Editing a minibinder against a Post-SET domain-containing protein

The surface this binder covers is made mostly of loops, with a few stretches of helix and strand, and it mixes aromatic, aliphatic and polar side chains. It belongs to a Post-SET domain-containing protein from Mucoromycota, and the sequence used here may be just one domain of that protein.

Target sequence: MPATYTKEDTITDAEAVKKAYKPTHPGLFEVVYAEGSFNSELVASKDYKKDEVIVVVEGTTPGPKKYTSVQVSRDLHIELNSDLVFLNHSCDPSVSLDTDKMQLIANRDIKKGGPLTFFYPSSEWEMDQSFPCWCGAEKCSKSIQGAKYLSAETMDRYYVTSHIRELLNERGPEAAVAPPKKTT

The starting design, a helical minibinder of 70 residues: QFYEGRESITPAQLETLKIIIKENFGVTQEEIDRLDQLSREEWLQIFNAREAKDYEREGELIDEFLERLQ

Predicted complex (target, then binder):
């Protein structure tokens, strides 16, 4: 029988996140609770320069494709097992996830406190579920379901990992048609 | 009652929800690990209950799922 707290005795969602949080990469980046959209985000703990390797990704475990996993090759998915799971998607990403070298790399200068975001289709061919993107970028894709559903022209604006480049070449330049989404 | 909530969540939103239910419902890390077996649709039920501030339903869902999961 689980021990639960009632809301009368509890703290806000932001306070709960703050209370439970133990950084996995102190000094490099940290998780903060972002107001709105019920979200946490990963922010830089120091300044980074364009092209700097922020971290070598370690401590991963292989696993099945699921909501929390990251695709790292044509057939392999991993669990990140760290605060890196809080990397949000952006169509104007501040970092790239290089799954060949397992490195997180700054796409531009990033100030301390700046958000760390990457382009999910750069490593994900086909995601189990699409989600809307509200990043606000001028050329935002607006719905994200993996590289399979984006044109080669769109993908050429981004860093992509080797398995995604191979799959794009095999598919050809036109985006696949995404399955229709049911709302009820 | 069916909620007209979100149809998807991001990985960061899911990890945030796990933290919140652990702190607010006293769910252990072992129980969180069992809940990782839930489908996206099951996680969305919990997420939408919390977003609607229906904490009684949120707790009922967590208890129900944990009773089923090993």
């Amino acid at each position: 029988m689980p021990a639960t707290y009632t809301k009368e005795d509890t703290i806000t969602d932001a306070e709960a996140v703050k209370k439970a949080y133990k950084p996995t990469h102190p000094g490099l980046f940290e998780v903060v609770y972002a107001e709105g959209s019920f979200n946490s985000e990963l922010v830089a703990s120091k300044d980074y320069k364009k092209d700097e390797v922020i971290v070598v990704v370690e401590g991963t475990t292989p696993g099945p494709k699921k909501y929390t996993s990251v695709q790292v090759s044509r057939d392999l998915h991993i669990e990140l097992n760290s605060d890196l799971v809080f990397l949000n998607h952006s169509c104007d990403p501040s970092v790239s996830l290089d799954t060949d070298k397992m490195q997180l790399i700054a796409n531009r200068d990033i100030k301390k406190g700046g958000p760390l975001t990457f382009f999910y289709p750069s490593s994900e061919w086909e995601m189990d579920q699409s989600f809307p993107c509200w990043c606000g970028a001028e050329k935002c894709s607006k719905s994200i379901q993996g590289a399979k559903y984006l044109s080669a022209e769109t993908m050429d604006r981004y860093y992509v990992t080797s398995h995604i480049r191979e799959l794009l070449n095999e598919r050809g330049p036109e985006a696949a048609v995404a399955p229709p989404k049911k709302t009820t | 009652q069916f909620y007209e909530g979100r149809e998807s969540i991001t990985p960061a939103q899911l990890e945030t929800l796990k933290i919140i239910i652990k702190e607010n419902f006293g769910v252990t890390q072992e129980e969180i690990d069992r809940l990782d077996q839930l489908s996206r649709e099951e996680w969305l039920q919990i997420f939408n209950a919390r977003e609607a501030k229906d904490y009684e339903r949120e707790g009922e869902l967590i208890d129900e799922f944990l009773e089923r999961l090993q």

All structures and changes in binding described here are computed, and none is measured. At each step a script makes one or two edits to the baseline, meaning the best design so far, and the variant is compared with that baseline. Edits always refer to binder positions.

Step 1. E15D shortens an acidic side chain in helix 1, and F47W enlarges an aromatic one in helix 3. The starting design has no reliable placement on the target, so neither old residue has contacts to report. In this model, the pair appears to leave the binder worse at binding the target. The variant cannot be placed reliably either, so there is no structural explanation to offer. The starting design remains the baseline.

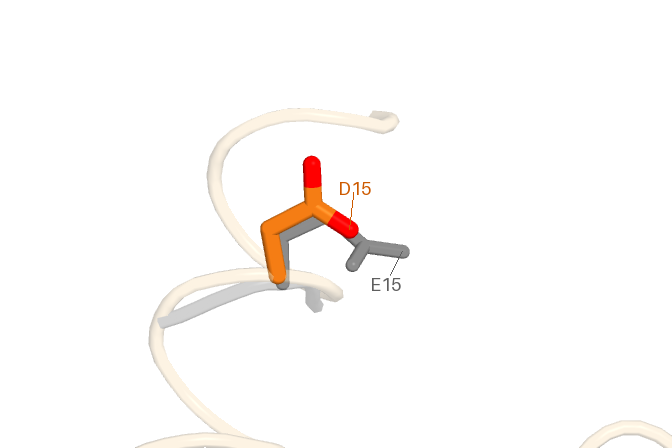
E15D is shown with no target residue near enough to draw, in close-up colours of gray for the old side chain, orange for the new one and blue for target residues. Each close-up shows one of several predicted models, with close polar atoms joined by dashes; only those that persist from model to model count as bonds in the text.

Step 2. T16M replaces a small polar residue in helix 1, again without assignable contacts, with a longer, flexible, nonpolar one. The predicted effect on affinity is beneficial. The binder now takes up a defined position, with its Met16 lying against target Val17, Tyr33, Phe38 and Ser40. Methionine probably reaches into this largely hydrophobic patch where threonine falls short, and it also tends to suit a helix better. T16M is carried forward.

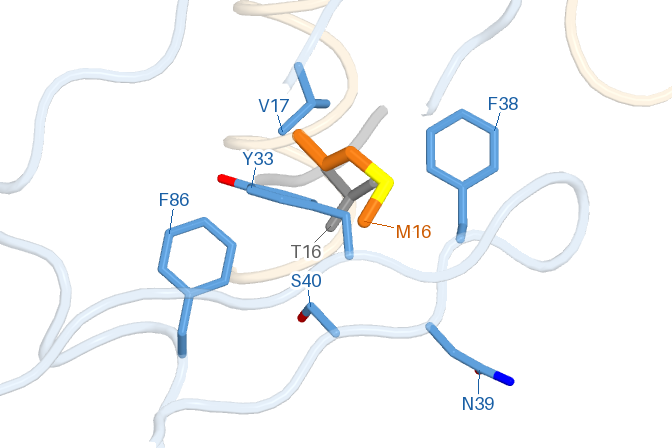
T16M is shown with target Val17, Tyr33, Phe38, Asn39, Ser40 and Phe86.

Step 3. M16Q and I19Y both fall in helix 1. Binder Met16 occupies the patch just described, and binder Ile19 shares its contact with target Val17. If these edits are made, the binder is expected to bind far worse. The model no longer settles on a binding arrangement. A polar amide may be a poor substitute for methionine among nonpolar neighbours, or tyrosine may be too bulky, but the two effects cannot be separated. Neither edit is kept.

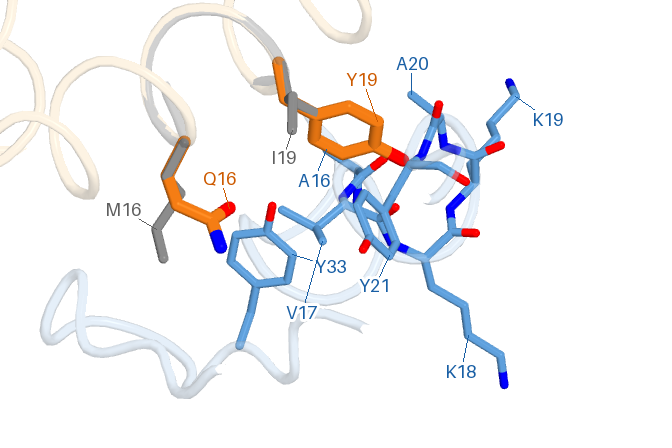
M16Q and I19Y are overlaid on the earlier complex, near target residues including Val17, Ala20 and Tyr33.

Step 4. N24D is paired with E58M. Binder Asn24, in helix 1, touches target Thr10 and hydrogen bonds to the backbone of target Ile11, while binder Glu58, in helix 4, has no consistent partner on the target. With these edits, the complex is predicted to form far less readily, and its geometry becomes uncertain. Aspartate lacks asparagine's side-chain hydrogen bond donor, which could break the link to the backbone, though an indirect effect of E58M is also possible. Both are dropped.

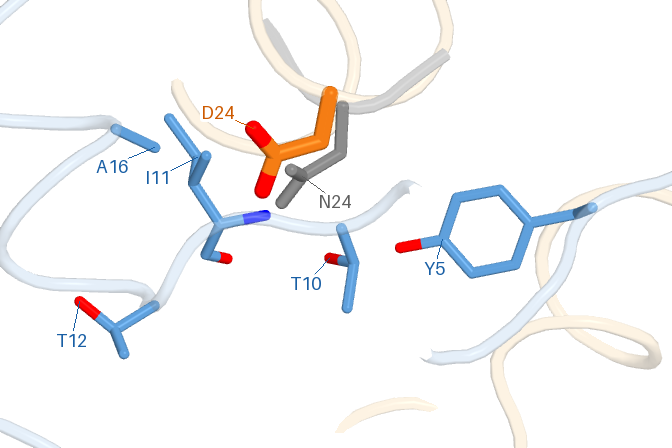
N24D is overlaid on the earlier complex, with target Tyr5, Thr10, Ile11, Thr12 and Ala16.

Step 5. T10G removes a side chain from the loop leading into helix 1, where binder Thr10 only grazes target Gln129. Were the binder to take on this edit, the expected result would be a loss of binding. The new glycine brushes target Tyr67, and the backbone of binder Ile9 loses its hydrogen bond to target Gln129. Since threonine makes so little contact itself, the likelier cost is that glycine loosens the loop. The baseline keeps Thr10.

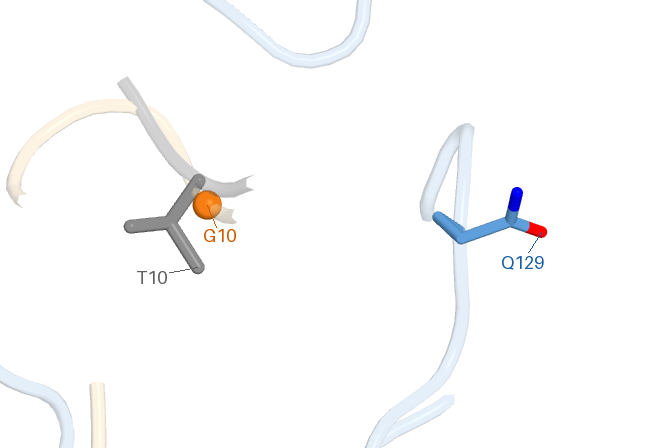
T10G is shown beside target Gln129.

Step 6. S8T adds a methyl group in that same loop, and I19V trims a carbon from a helix 1 side chain. Binder Ser8 rests against target Gln129, and binder Ile19 against target Val17. On this prediction, the pair would make binding far weaker. No dependable bound structure emerges, although both substitutions are conservative. Valine may fall short of its hydrophobic partner, or the branched threonine may disturb the loop. The baseline stands.

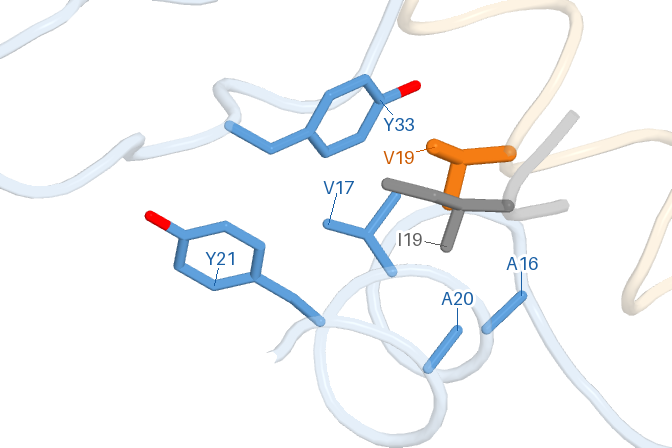
I19V is shown with target Ala16, Val17, Ala20, Tyr21 and Tyr33.

Step 7. T10N and Q13W alter the loop and the early part of helix 1. Binder Thr10 lightly contacts target Gln129, and binder Gln13 lies against target Phe38. In this model, the edits appear to leave the binder much worse at binding, with no clear position on the target. Tryptophan might crowd the target's aromatic ring, but asparagine could also change how the loop enters the helix. Neither edit goes forward.

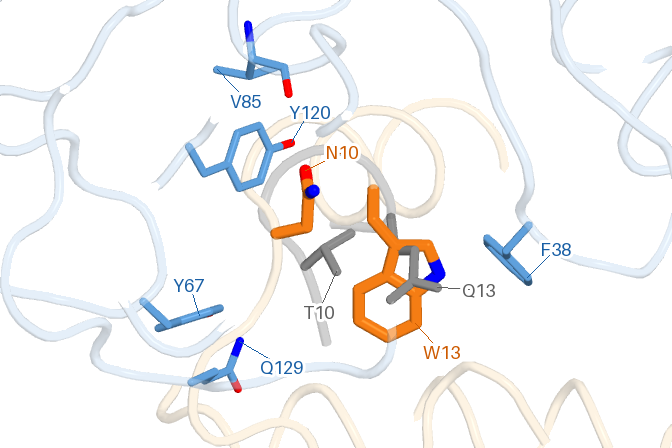
Q13W and T10N are overlaid on the earlier complex, with target Phe38, Tyr67, Val85, Tyr120 and Gln129.

Step 8. E23Y comes with F47N. Binder Glu23, in helix 1, lies along target Ala16, Lys19 and Ala20 and forms a salt bridge with the lysine. Binder Phe47 meets target Phe38. The computed effect on affinity is strongly detrimental, and the variant cannot be placed with confidence. The edits remove both a charge pair and a contact between aromatic rings, and either loss could matter. Both edits are discarded.

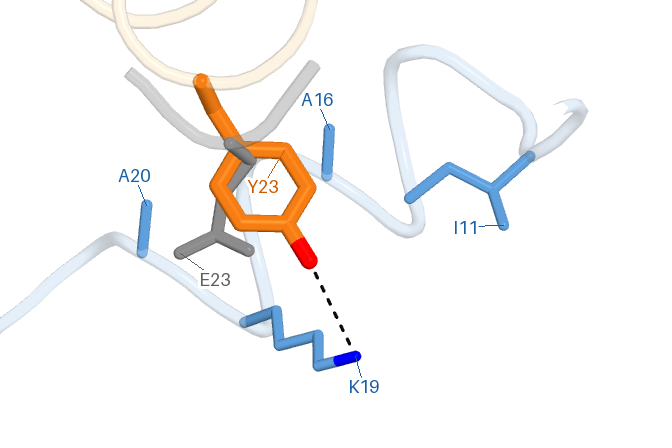
E23Y is shown with target Ile11, Ala16, Lys19 and Ala20.

Step 9. Q13V, on its own, replaces the binder glutamine that leans on target Phe38. If this edit is made, the binder is predicted to bind far worse, and the complex loses its defined arrangement. Valine is shorter, branched close to the backbone and less favourable in a helix. Glutamine's slender, flexible shape may count for more here than hydrophobicity, which would also fit the tryptophan variant in step 7. Gln13 stays in the baseline.

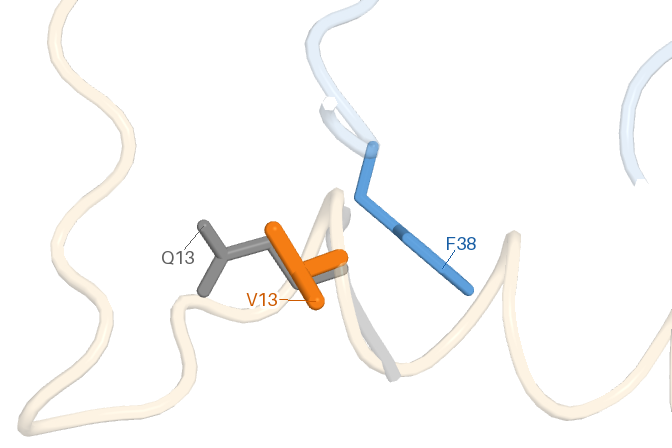
Q13V is shown beside target Phe38.

Step 10. I21M is combined with R40F. Binder Ile21, in helix 1, makes no lasting contact with the target. Binder Arg40, in helix 3, lies against target Tyr67 and Gln129, hydrogen bonds to that glutamine and forms a salt bridge with target Asp128. With these edits, the complex is predicted to form far more readily. Binder Met21 has no regular target partner either, while binder Phe40 sits against target Tyr67 and Gln129, and the whole binder shifts. Binder Ser8 gains a hydrogen bond to the backbone of target Ser130, the backbone of binder Ile9 switches its hydrogen bond from target Gln129 to Tyr67, and binder Thr10 meets target Phe131. Binder Leu14 loses contact with target Tyr67, as does binder Glu23 with target Lys19. A ring beside the target's tyrosine plausibly lets the binder's loop seat better, but methionine could contribute through the binder's own packing, so the credit belongs to the pair. Both edits join T16M in the baseline.

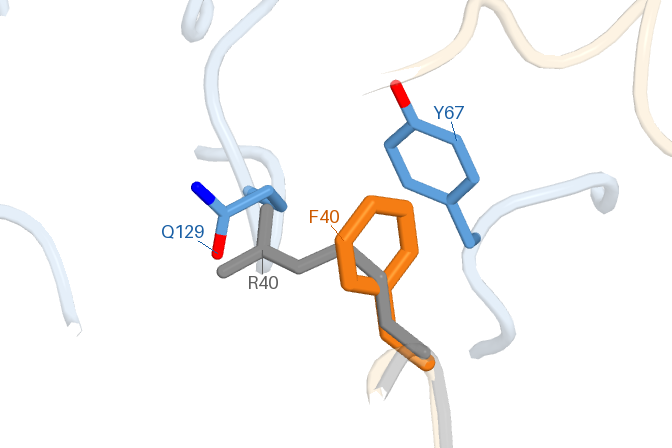
R40F is shown with target Tyr67 and Gln129, with the old binder overlaid on the new complex.

Step 11. E23S shortens a helix 1 residue that now touches target Ala16 and Ala20, and F47Y adds a hydroxyl to the ring facing target Phe38. Were the binder to take on both, the modelled result would be a large loss of binding. Binder Ser23 reaches only target Ala16, while binder Tyr47 keeps the ring contact and adds a hydrogen bond to the backbone of target Ser37. Along helix 1, binder Pro11 loses target Phe131, binder Glu15 loses its hydrogen bond to target Thr68, and binder Ile19 loses target Val17. The helix seems to sit less well, at a cost the new bond does not repay. Neither edit is kept.

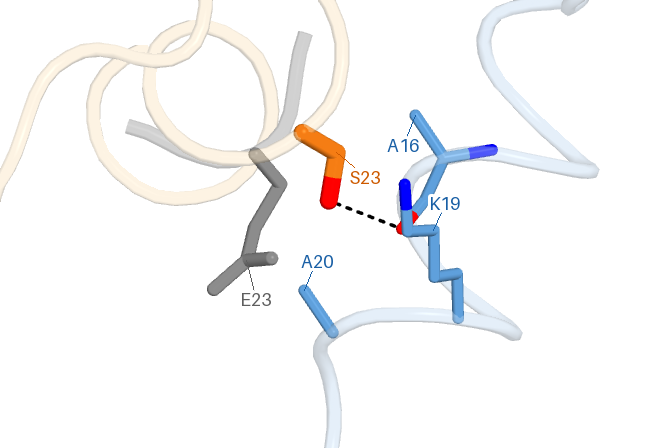
E23S is shown with target Ala16, Lys19 and Ala20.

Step 12. L14Q and F40Y make two interface residues more polar. Binder Leu14, in helix 1, touches target Thr68, and binder Phe40 touches target Tyr67 and Gln129. On this prediction, the edits would make binding much weaker. Binder Tyr40 keeps the same partners, while binder Gln14 now lies against target Tyr67 and hydrogen bonds to it. Binder Glu23 regains its salt bridge with target Lys19, but the hydrogen bonds from binder Ser8 and Ile9 disappear, as does the contact of binder Pro11 with target Tyr120. The glutamine may compete with the binder's loop for target Tyr67, though the added hydroxyl could also displace that loop. The baseline is unchanged.

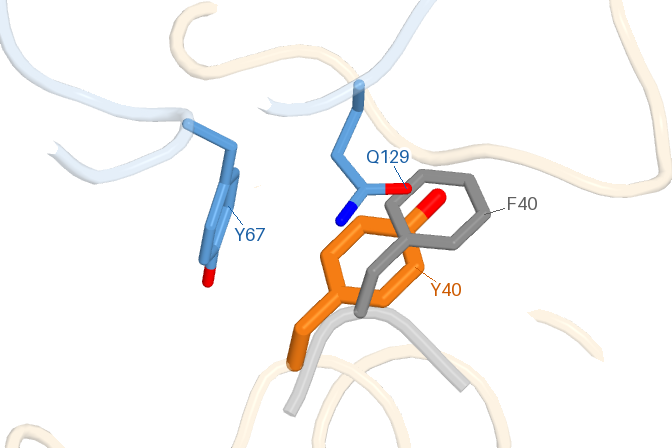
F40Y is shown with target Tyr67 and Gln129.

Step 13. V27W enlarges a residue in the loop after helix 1, where binder Val27 rests on target Tyr5. In this model, the edit appears to leave the binder far worse at binding. There is no trustworthy complex from which to read new contacts, so the reason is a guess: tryptophan may be too large for a space that valine fits. The baseline retains valine.

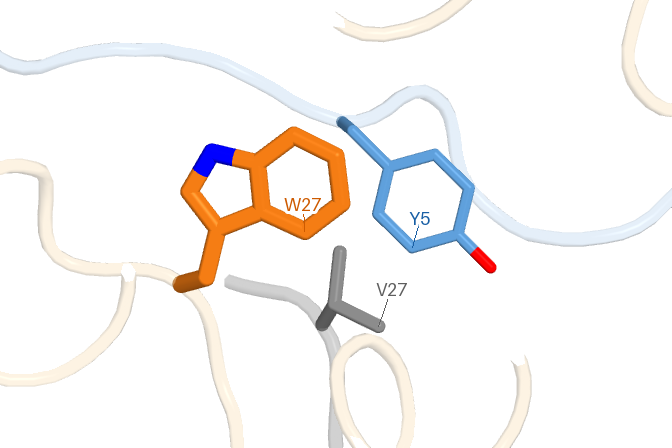
V27W is overlaid on the earlier complex beside target Tyr5.

Step 14. F40V puts a small branched side chain in place of the ring that contacts target Tyr67 and Gln129. The expected effect on affinity is strongly detrimental, and the binder's placement becomes uncertain. Because this edit stands alone, it suggests that being nonpolar is not enough here. Arginine, phenylalanine and tyrosine all reach both target residues, and valine probably cannot. Binder Phe40 stays.

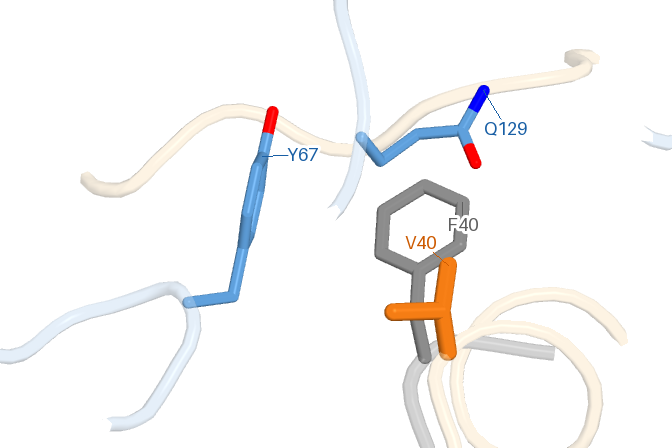
F40V is overlaid on the earlier complex with target Tyr67 and Gln129.

Step 15. E15I makes a helix 1 position nonpolar. Binder Glu15 hydrogen bonds to target Thr68 and lies against target Thr68, Val85 and Phe86. If this edit is made, the binder is predicted to bind far worse. Isoleucine keeps the two hydrophobic partners but loses the threonine. Nearby, binder Ile9 loses its hydrogen bond to target Tyr67, and binder Pro11 leaves target Tyr120 and Phe131. Farther along, binder Ile20 gains target Val17, binder Glu23 pairs with target Lys19, and binder Asn24 forms a backbone-to-backbone hydrogen bond with target Glu8. The glutamate likely pins the start of the helix, and gains at the far end seem unable to replace that anchor. The edit is dropped.

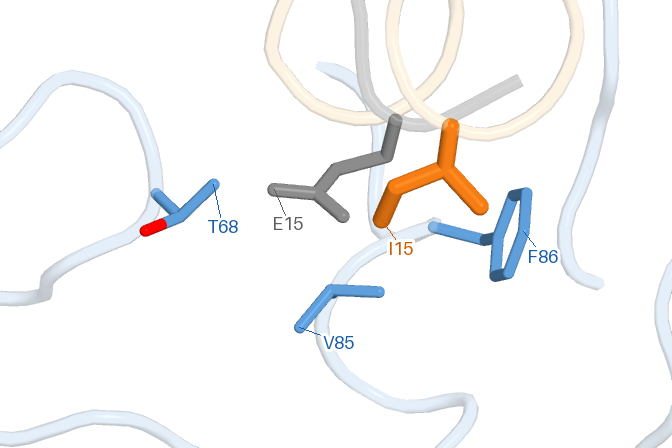
E15I is shown with target Thr68, Val85 and Phe86.

The best design overall is the baseline from step 10, carrying T16M, I21M and R40F. It is predicted to bind far better than the starting design, and its interface is modelled with confidence.

Final sequence: QFYEGRESITPAQLEMLKIIMKENFGVTQEEIDRLDQLSFEEWLQIFNAREAKDYEREGELIDEFLERLQ

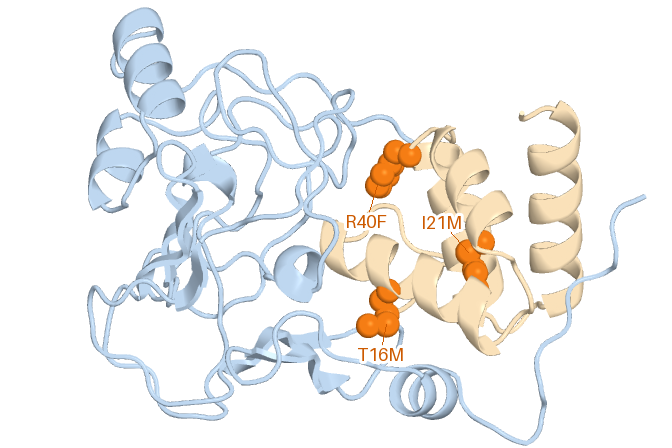
The whole final complex is shown with the target pale blue, the binder pale orange and the side chains that differ from the start as orange spheres.

The predictions favor a binder whose first helix carries most of the interface. Binder position 16 suits a long nonpolar side chain such as methionine, which in the final model touches target Val17, Tyr33, Phe38 and Phe86. Beside it, flexible polar residues are preferred over the branched nonpolar ones tried: binder Gln13 contacts target Phe38 and hydrogen bonds to target Asn39, and binder Glu15 bonds to target Thr68. Outside that helix, the model favors phenylalanine at binder position 40, against target Tyr67 and Gln129, and a compact residue at binder position 27, against target Tyr5. Binder Leu14, Ile19, Glu23, Asn24 and Phe47 also make contacts that look worth keeping, although they are tested only in paired edits.

The predictions also favor keeping binder Ser8 through Pro11 seated against target Tyr67, Tyr120, Ser130 and Phe131, since every weaker variant with readable contacts loses something in that stretch of the binder. They argue against glycine at binder position 10, valine at 13 or 40, isoleucine at 15 and tryptophan at 27, and against gaining a hydrogen bond or salt bridge at the price of unseating the start of helix 1.